# Interface substitutions in a minibinder against a HicB-like antitoxin

## The starting design and its binding surface

The starting design was a helical minibinder of 64 residues, modelled against a HicB-like antitoxin domain-containing protein from Bacillota. Its first helix lay across strands and loops of the target, and its second reached toward an adjoining helix. All complexes described here were computed, and the outcomes drawn from them are predictions rather than measurements.

Target sequence: MIKAYPIVLTPTQTGYVVTVPDLDINTQGKDIAEAIYMARDAIGLWGITEQDDGRKIPEPSSIEPKHESNELVTWVDIDFDKYRKANDMTTMRINVSVPKYLKVLGDEAGVNFSQELQERLKEKLIQN

Starting binder sequence: SAAEEFELRQEVVTHIAGNPETTDEQKLDQVRKHVALNQARGLMTREQADILLAEARRQIAAQH

Here is the predicted structure of the unmutated complex.
């Protein structure tokens, strides 16, 4: 089933800041088209990640969010099932060993170890 | 340009920190979400995320 989330576009010097009030996430775009595209992708990715962590995705509000006179509101469609199939970002659990001093330092610094590993693997295996 | 793209992501931090209806902790949590999503999407390096988190803390502190 397709859902529609309201988004608020706030103009800035370089483009638009996007707020998705129902999800408390933000993204951005250099113009309205990019802002809408980036919002759909951010909603999709955040939503399937929350589901994978065992949490429910908040339902979209049925009312227009409050906004300032210089802000724009629109609705962005998302099909989370289709997004998941097209963007199979399924995380597999693997067991790894990390030296204790790095685990302690990483925890103190708020490091997301899974994310660090993914970024490093993408750099090594996927050329940008 | 890459500089313009990073500037726009910095403007998101300014927008989050400038919300008068949120606490300091709420602002930081929202910036953490912003950088985490950009990193997961392949749009931000860890170094860039660290820069934006430091900027968020600086902007929040300047309000007191």
């Amino acid at each position: 089933m397709i859902k529609a989330y309201p988004i608020v576009l706030t103009p800035t010097q370089t483009g638009y800041v996007v707020t998705v009030p129902d999800l408390d996430i933000n993204t951005q775009g250099k113009d309205i088209a990019e802002a809408i595209y980036m919002a759909r992708d951010a909603i999709g990715l955040w939503g399937i990640t929350e589901q994978d962590d065992g949490r429910k995705i908040p339902e979209p509000s049925s009312i227009e969010p409050k906004h300032e006179s210089n802000e724009l509101v629109t609705w962005v469609d998302i099909d989370f099932d289709k997004y998941r199939k097209a963007n199979d970002m399924t995380t597999m659990r693997i067991n790894v060993s990390v030296p204790k001093y790095l685990k302690v330092l990483g925890d103190e610094a708020g490091v997301n170890f899974s994310q660090e590993l993914q970024e490093r693997l993408k750099e090594k295996l996927i050329q940008n | 340009s890459a500089a313009e793209e990073f500037e726009l992501r910095q403007e998101v931090v300014t927008h989050i920190a400038g919300n008068p209806e949120t606490t300091d902790e709420q602002k930081l949590d929202q910036v953490r979400k912003h950088v985490a999503l950009n990193q997961a999407r392949g749009l931000m390096t860890r170094e860039q995320a660290d820069i934006l988190l430091a900027e968020a803390r600086r902007q929040i502190a300047a309000q007191h």

On binder helix 1, Leu8 rested against target Gly15, Gln28 and Gly29, Glu11 hydrogen-bonded to the target loop from Thr12 to Thr14, and Val12 and His15 covered target Val17. On helix 2, Leu37 met target Ile25 and Trp46, while Arg41 formed a salt bridge with target Asp41. Each mutant was compared with its parent, the best design up to that point.

## Helix 2 and the opposing target helix

The substitution L37K replaced the binder leucine that touched target Ile25 and Trp46. The predicted effect was neutral, and the parent was retained. The lysine contacted target Ala42 and formed a salt bridge with Asp41, so the new charge pair may have offset the lost hydrophobic packing.

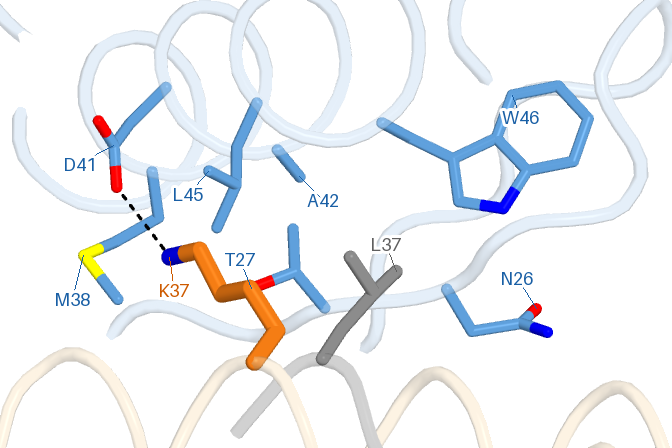
L37K near target Asp41, Ala42 and Trp46, with the old side chain in gray, the new one in orange and target residues in blue. Each close-up shows one of several predicted models, with close polar atoms joined by dashes; only those that persist from model to model count as bonds in the text.

A40L enlarged a binder alanine that only grazed target Leu45. The mutant was a better predicted binder and became the parent. Leu40 lightly touched target Leu45, Thr49 and Met89, and binder Leu8 gained contact with target Thr14. Broader nonpolar coverage may have contributed, although such light contacts offered only a partial explanation.

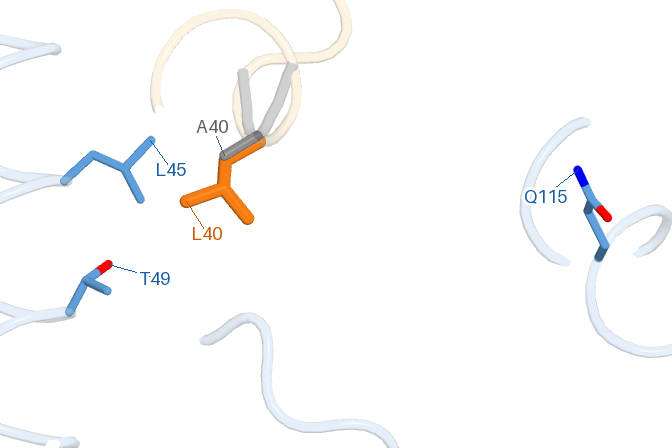
A40L beside target Leu45 and Thr49.

## The threonine loop and neighbouring strands

E11D shortened the binder glutamate that touched and hydrogen-bonded to target Thr12 and Thr14. Predicted binding was essentially unchanged, and Glu11 was kept. Aspartate lost the packing against Thr14 but preserved both hydrogen bonds, suggesting that either carboxylate could serve these hydroxyl-bearing residues.

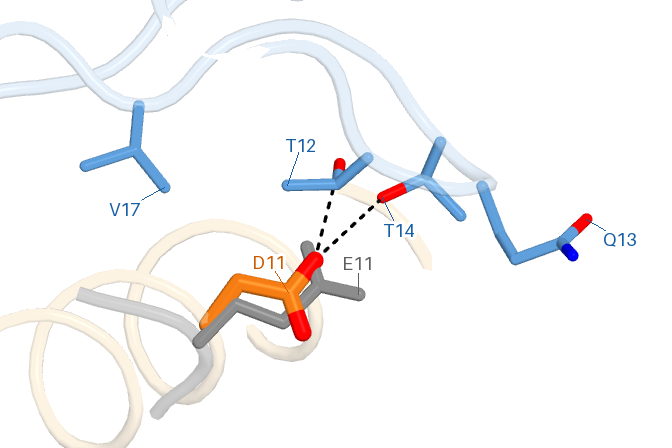
E11D at the target loop containing Thr12, Gln13 and Thr14.

Binder Gln30, which hydrogen-bonded to target Asn26, was changed by Q30E. This was expected neither to help nor to hurt and was not adopted. Glutamate kept the bond and added contact with target Asp24, where repulsion between the two acids may have cancelled any gain.

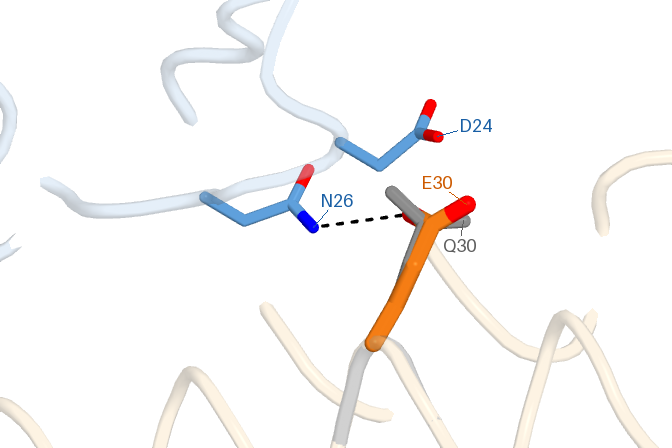
Q30E near target Asp24 and Asn26, with the old binder superimposed on the new pose.

E11H and I16H together altered the binder's contacts with the threonine loop and with target Asn26, respectively. The pair was predicted to diminish binding greatly and was discarded. The mutant could not be placed reliably on the target, so its contacts were unknown. Loss of the carboxylate and loss of aliphatic packing were both plausible causes.

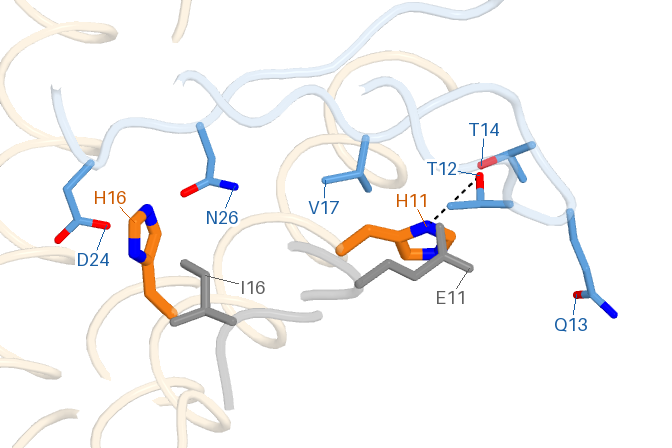
E11H and I16H with target Thr12, Thr14, Val17 and Asn26.

## Contacts across helices 1 and 2

H15S was combined with R41F. Binder His15 had covered target Thr10 and Val17 and hydrogen-bonded to Thr19, while binder Arg41 had paired with target Asp41 and hydrogen-bonded to Thr27 and the Met38 backbone. The combination was computed to be unfavorable and was dropped. Serine touched only Val17, and phenylalanine lay against target Asp41, Ala42 and Leu45 without the arginine's polar bonds. Losses at either site could have been responsible.

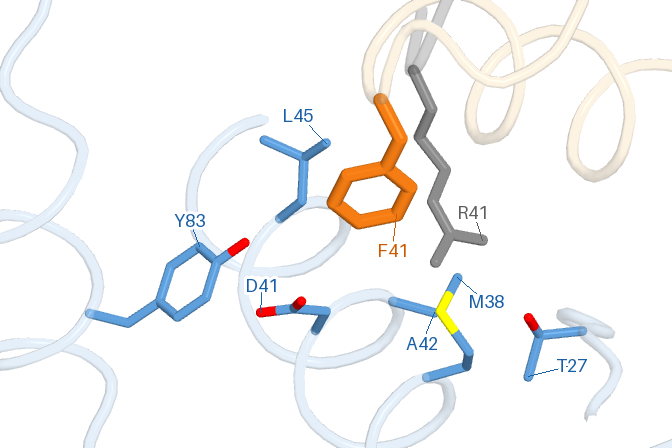
R41F among target Thr27, Met38, Asp41 and Leu45.

R9P and L37D replaced a binder arginine that touched target Gln28 and a leucine that now contacted target Ile25, Leu45 and Trp46. The predicted effect was strongly negative, and the parent stood. The binder shifted, Pro9 made no consistent contact, and Asp37 ended up near the like-charged target Asp77. Proline may have distorted helix 1, and an acid probably suited the nonpolar patch poorly, but the two effects were not separated.

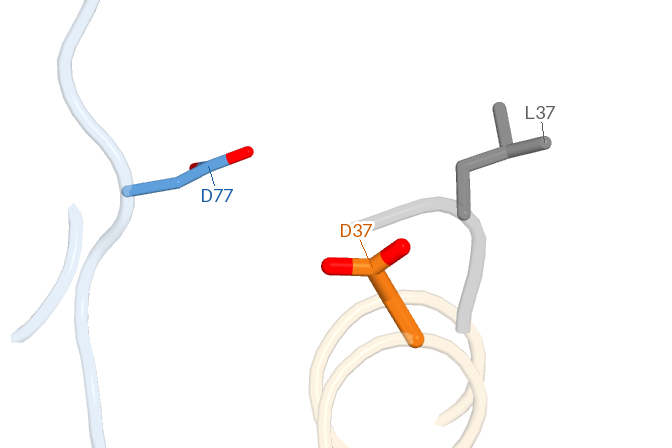
L37D and target Asp77, with the old binder overlaid on the new pose.

H34L changed a binder histidine at the edge of target Asn26 and Gln28, and the accompanying L53M changed a helix 3 residue with no lasting target contact. Together they were predicted to boost binding, and both were carried forward. Leu34 brushed target Asn26, Thr27 and Gln28, while Met53 still lacked a regular partner. Hydrogen bonds rearranged elsewhere, with binder Arg41 exchanging target Thr27 for Tyr83. The helices may have settled more favorably, but the contacts gave no clear explanation.

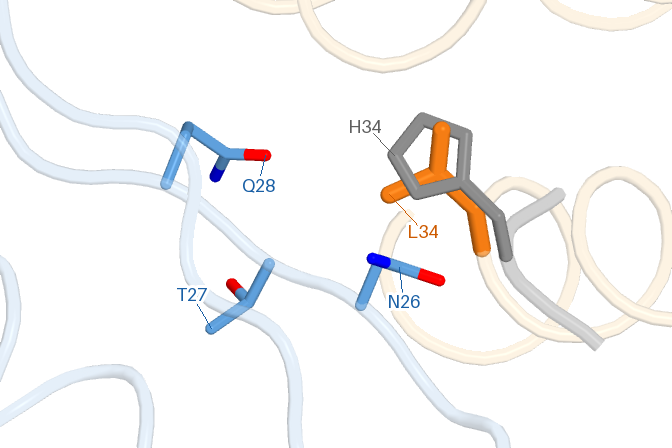
H34L alongside target Asn26, Thr27 and Gln28.

In the new parent, E11D was paired with L40P, affecting the binder's contacts with the threonine loop and target Leu45. This mutant was a poorer predicted binder and was set aside. Asp11 kept its bonds to both threonines but not to the target Gln13 backbone, and Pro40 lost Leu45. Because E11D alone had been neutral in an earlier parent, proline within helix 2 was the likelier cause.

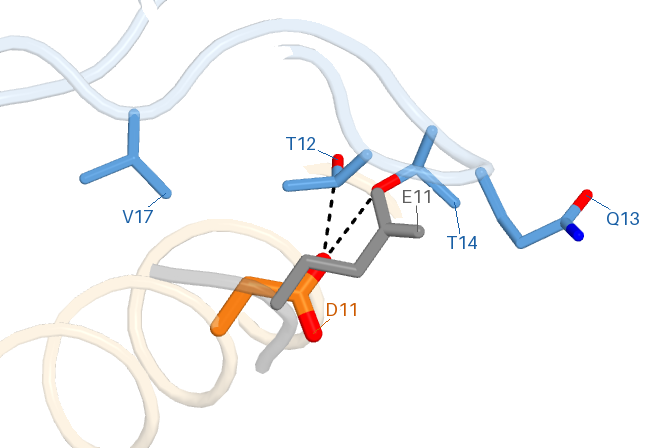
E11D facing target Thr12, Gln13 and Thr14.

E11W placed an indole where the binder glutamate hydrogen-bonded to target Thr12, Thr14 and the Gln13 backbone. The substitution was expected to hurt and was not kept. Tryptophan leaned on Thr12 and Gln13 but made none of those bonds, suggesting that bulk could not replace a carboxylate at this loop.

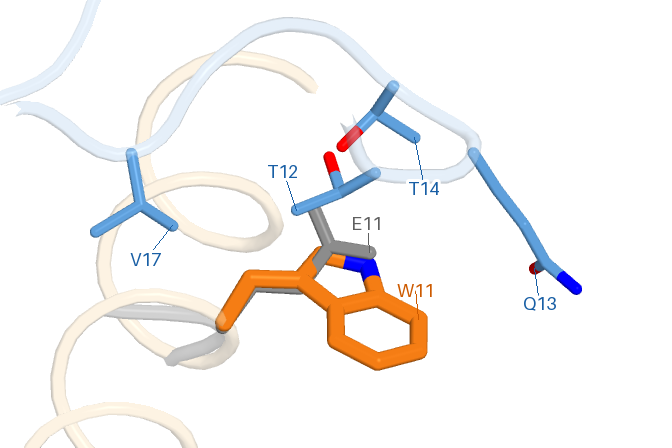
E11W next to target Thr12, Gln13 and Thr14.

K33I removed a binder lysine that touched target Ile25 and Trp46 and hydrogen-bonded to the backbone of Leu23 and Asp24. It was computed to be about neutral, so Lys33 remained. Isoleucine preserved the nonpolar contacts, and binder Gln30 regained its bond to target Asn26. The lysine's backbone bonds thus appeared dispensable or readily compensated.

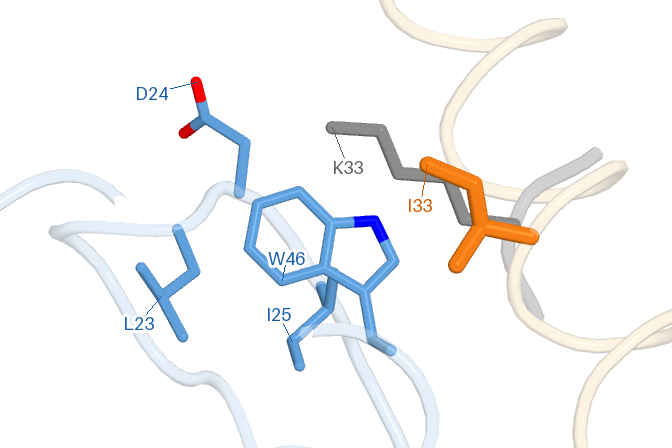
K33I with target Leu23, Asp24, Ile25 and Trp46.

H15S was then made alone, replacing the binder ring that contacted target Thr10, Val17 and Thr19. The predicted effect was negative, and His15 was retained. Serine again reached only Val17, probably being too short to span the strands. This substitution could therefore account for the earlier H15S/R41F result, leaving the effect of R41F unresolved.

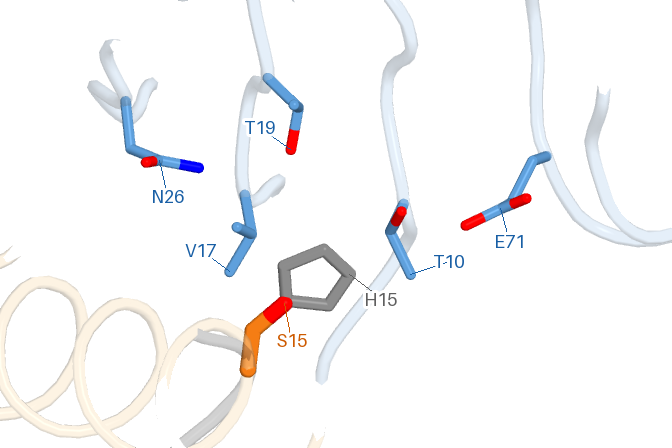
H15S over target Thr10, Val17 and Thr19.

V12L and Q39Y enlarged a binder valine seated against target Val17 and Asn26 and a glutamine that skimmed target Ile126. The mutant was a far poorer predicted binder and was rejected. No dependable arrangement of the complex emerged, so crowding at either position remained a conjecture.

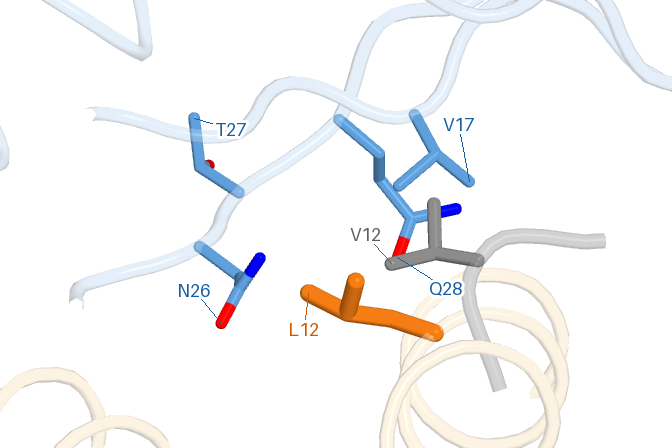
V12L among target Val17, Asn26, Thr27 and Gln28.

L37F introduced an aromatic ring in place of the binder leucine, which in this parent touched target Leu45 and Trp46. It was computed to be favorable, and the mutant became the parent. Phe37 contacted target Thr27, Met38, Asp41, Ala42 and Leu45. Binder Ala36 now touched target Trp46, and binder Asn38 hydrogen-bonded to target Gln28. The ring probably filled the space between the target's strand and helix more fully than leucine or lysine had, without the charge of aspartate.

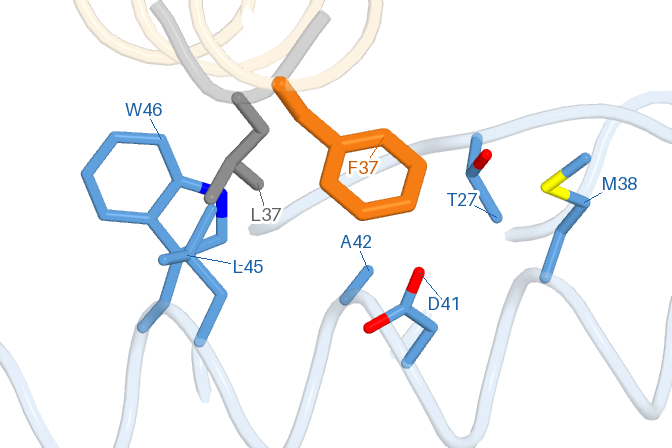
L37F surrounded by target Thr27, Met38, Ala42, Leu45 and Trp46.

## The target's C-terminal segment and strand face

R46E reversed the charge of a binder helix 3 arginine that hydrogen-bonded to the backbone of target Lys124. Predicted binding stayed about the same, as did the parent. Glu46 had no persistent target contact, which suggested that the original bond contributed little.

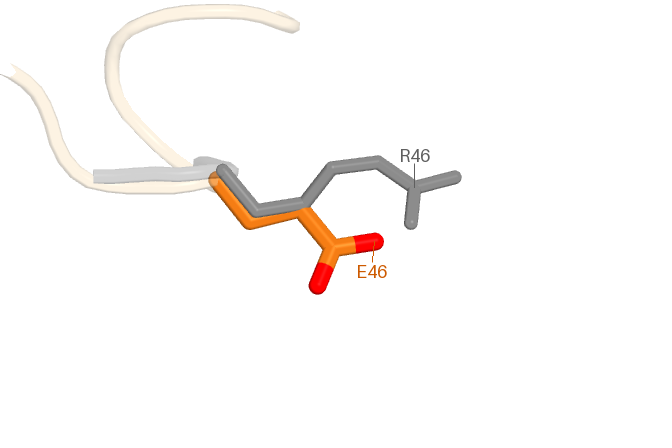
R46E with the old binder laid over the new pose and no target residue near enough to be drawn.

Q39M replaced the binder glutamine that now touched target Ile126 and hydrogen-bonded to the Gln127 backbone. No appreciable effect was predicted, and Gln39 was kept. Methionine maintained neither interaction, possibly at little cost because the end of the target chain was flexible.

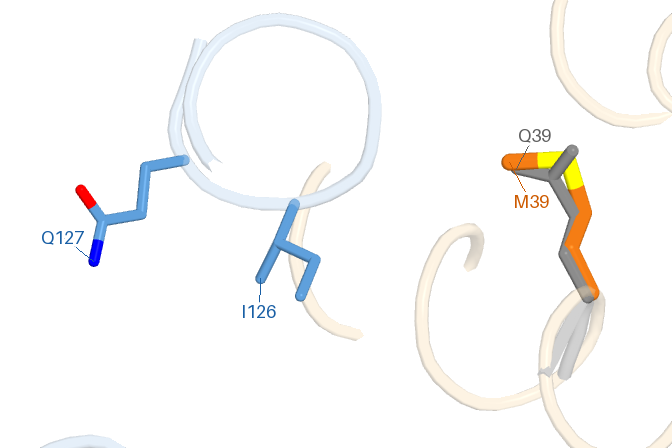
Q39M near target Ile126 and Gln127.

A49I added a branched side chain where the binder alanine met target Gln127. The change was computed to be neutral and was not taken forward. Ile49 did not hold that contact, and binder Arg46 lost its bond to target Lys124, again implying a minor role for this edge.

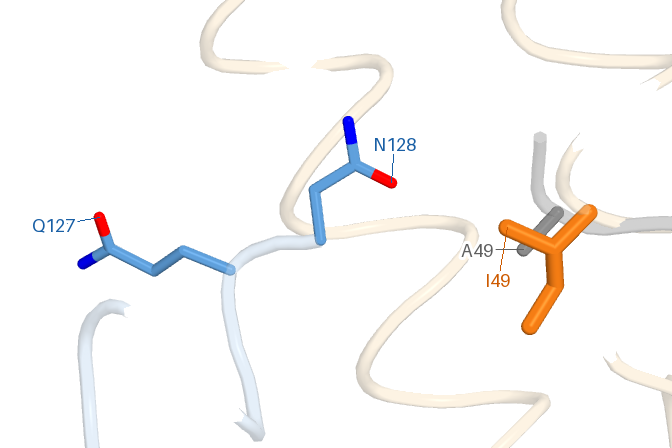
A49I beside target Gln127 and Asn128.

V12L was combined with R46H, at binder positions that contacted target Val17 and the Lys124 backbone, respectively. The pair was expected to hurt severely and was discarded. Leu12 touched target Val17, Asn26, Thr27 and Gln28, His46 lost its partner, and binder Phe37 no longer reached target Thr27. Since R46E had been tolerated and both V12L mutants fared very poorly, leucine may have wedged the surfaces apart despite its added contacts. V12L was, however, never tested alone.

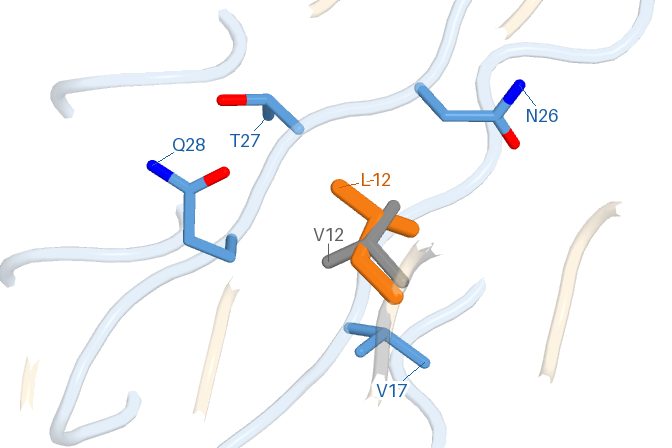
V12L against target Val17, Asn26, Thr27 and Gln28.

## The assembled interface

The best design carried H34L, L37F, A40L and L53M and was a far better predicted binder than the starting design, with a confidently modelled interface.

Final binder sequence: SAAEEFELRQEVVTHIAGNPETTDEQKLDQVRKLVAFNQLRGLMTREQADILMAEARRQIAAQH

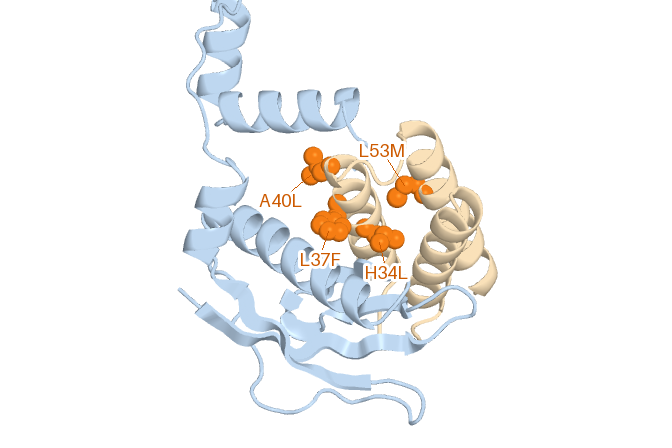
The whole final complex, with the target in pale blue, the binder in pale orange and side chains that differ from the start as orange spheres.

On binder helix 1, the predictions favored a carboxylate at position 11 for target Thr12 and Thr14, histidine at 15 across target Thr10 and Val17, and probably a compact valine at 12. On helix 2, they favored phenylalanine at 37 between the target's strand and helix, and leucine at 40 beside target Leu45. Binder Leu34 and Met53 were supported only as a pair. Binder Leu8 and Arg41 remained in contact with the target, although their individual contributions were not isolated.

Binder positions 30, 33, 39, 46 and 49 each tolerated the single substitution tested. The predictions argued against tryptophan at 11 and serine at 15 and, less certainly because the evidence came from double mutants, against extra bulk at 12, an acid at 37 and proline within the two main interface helices.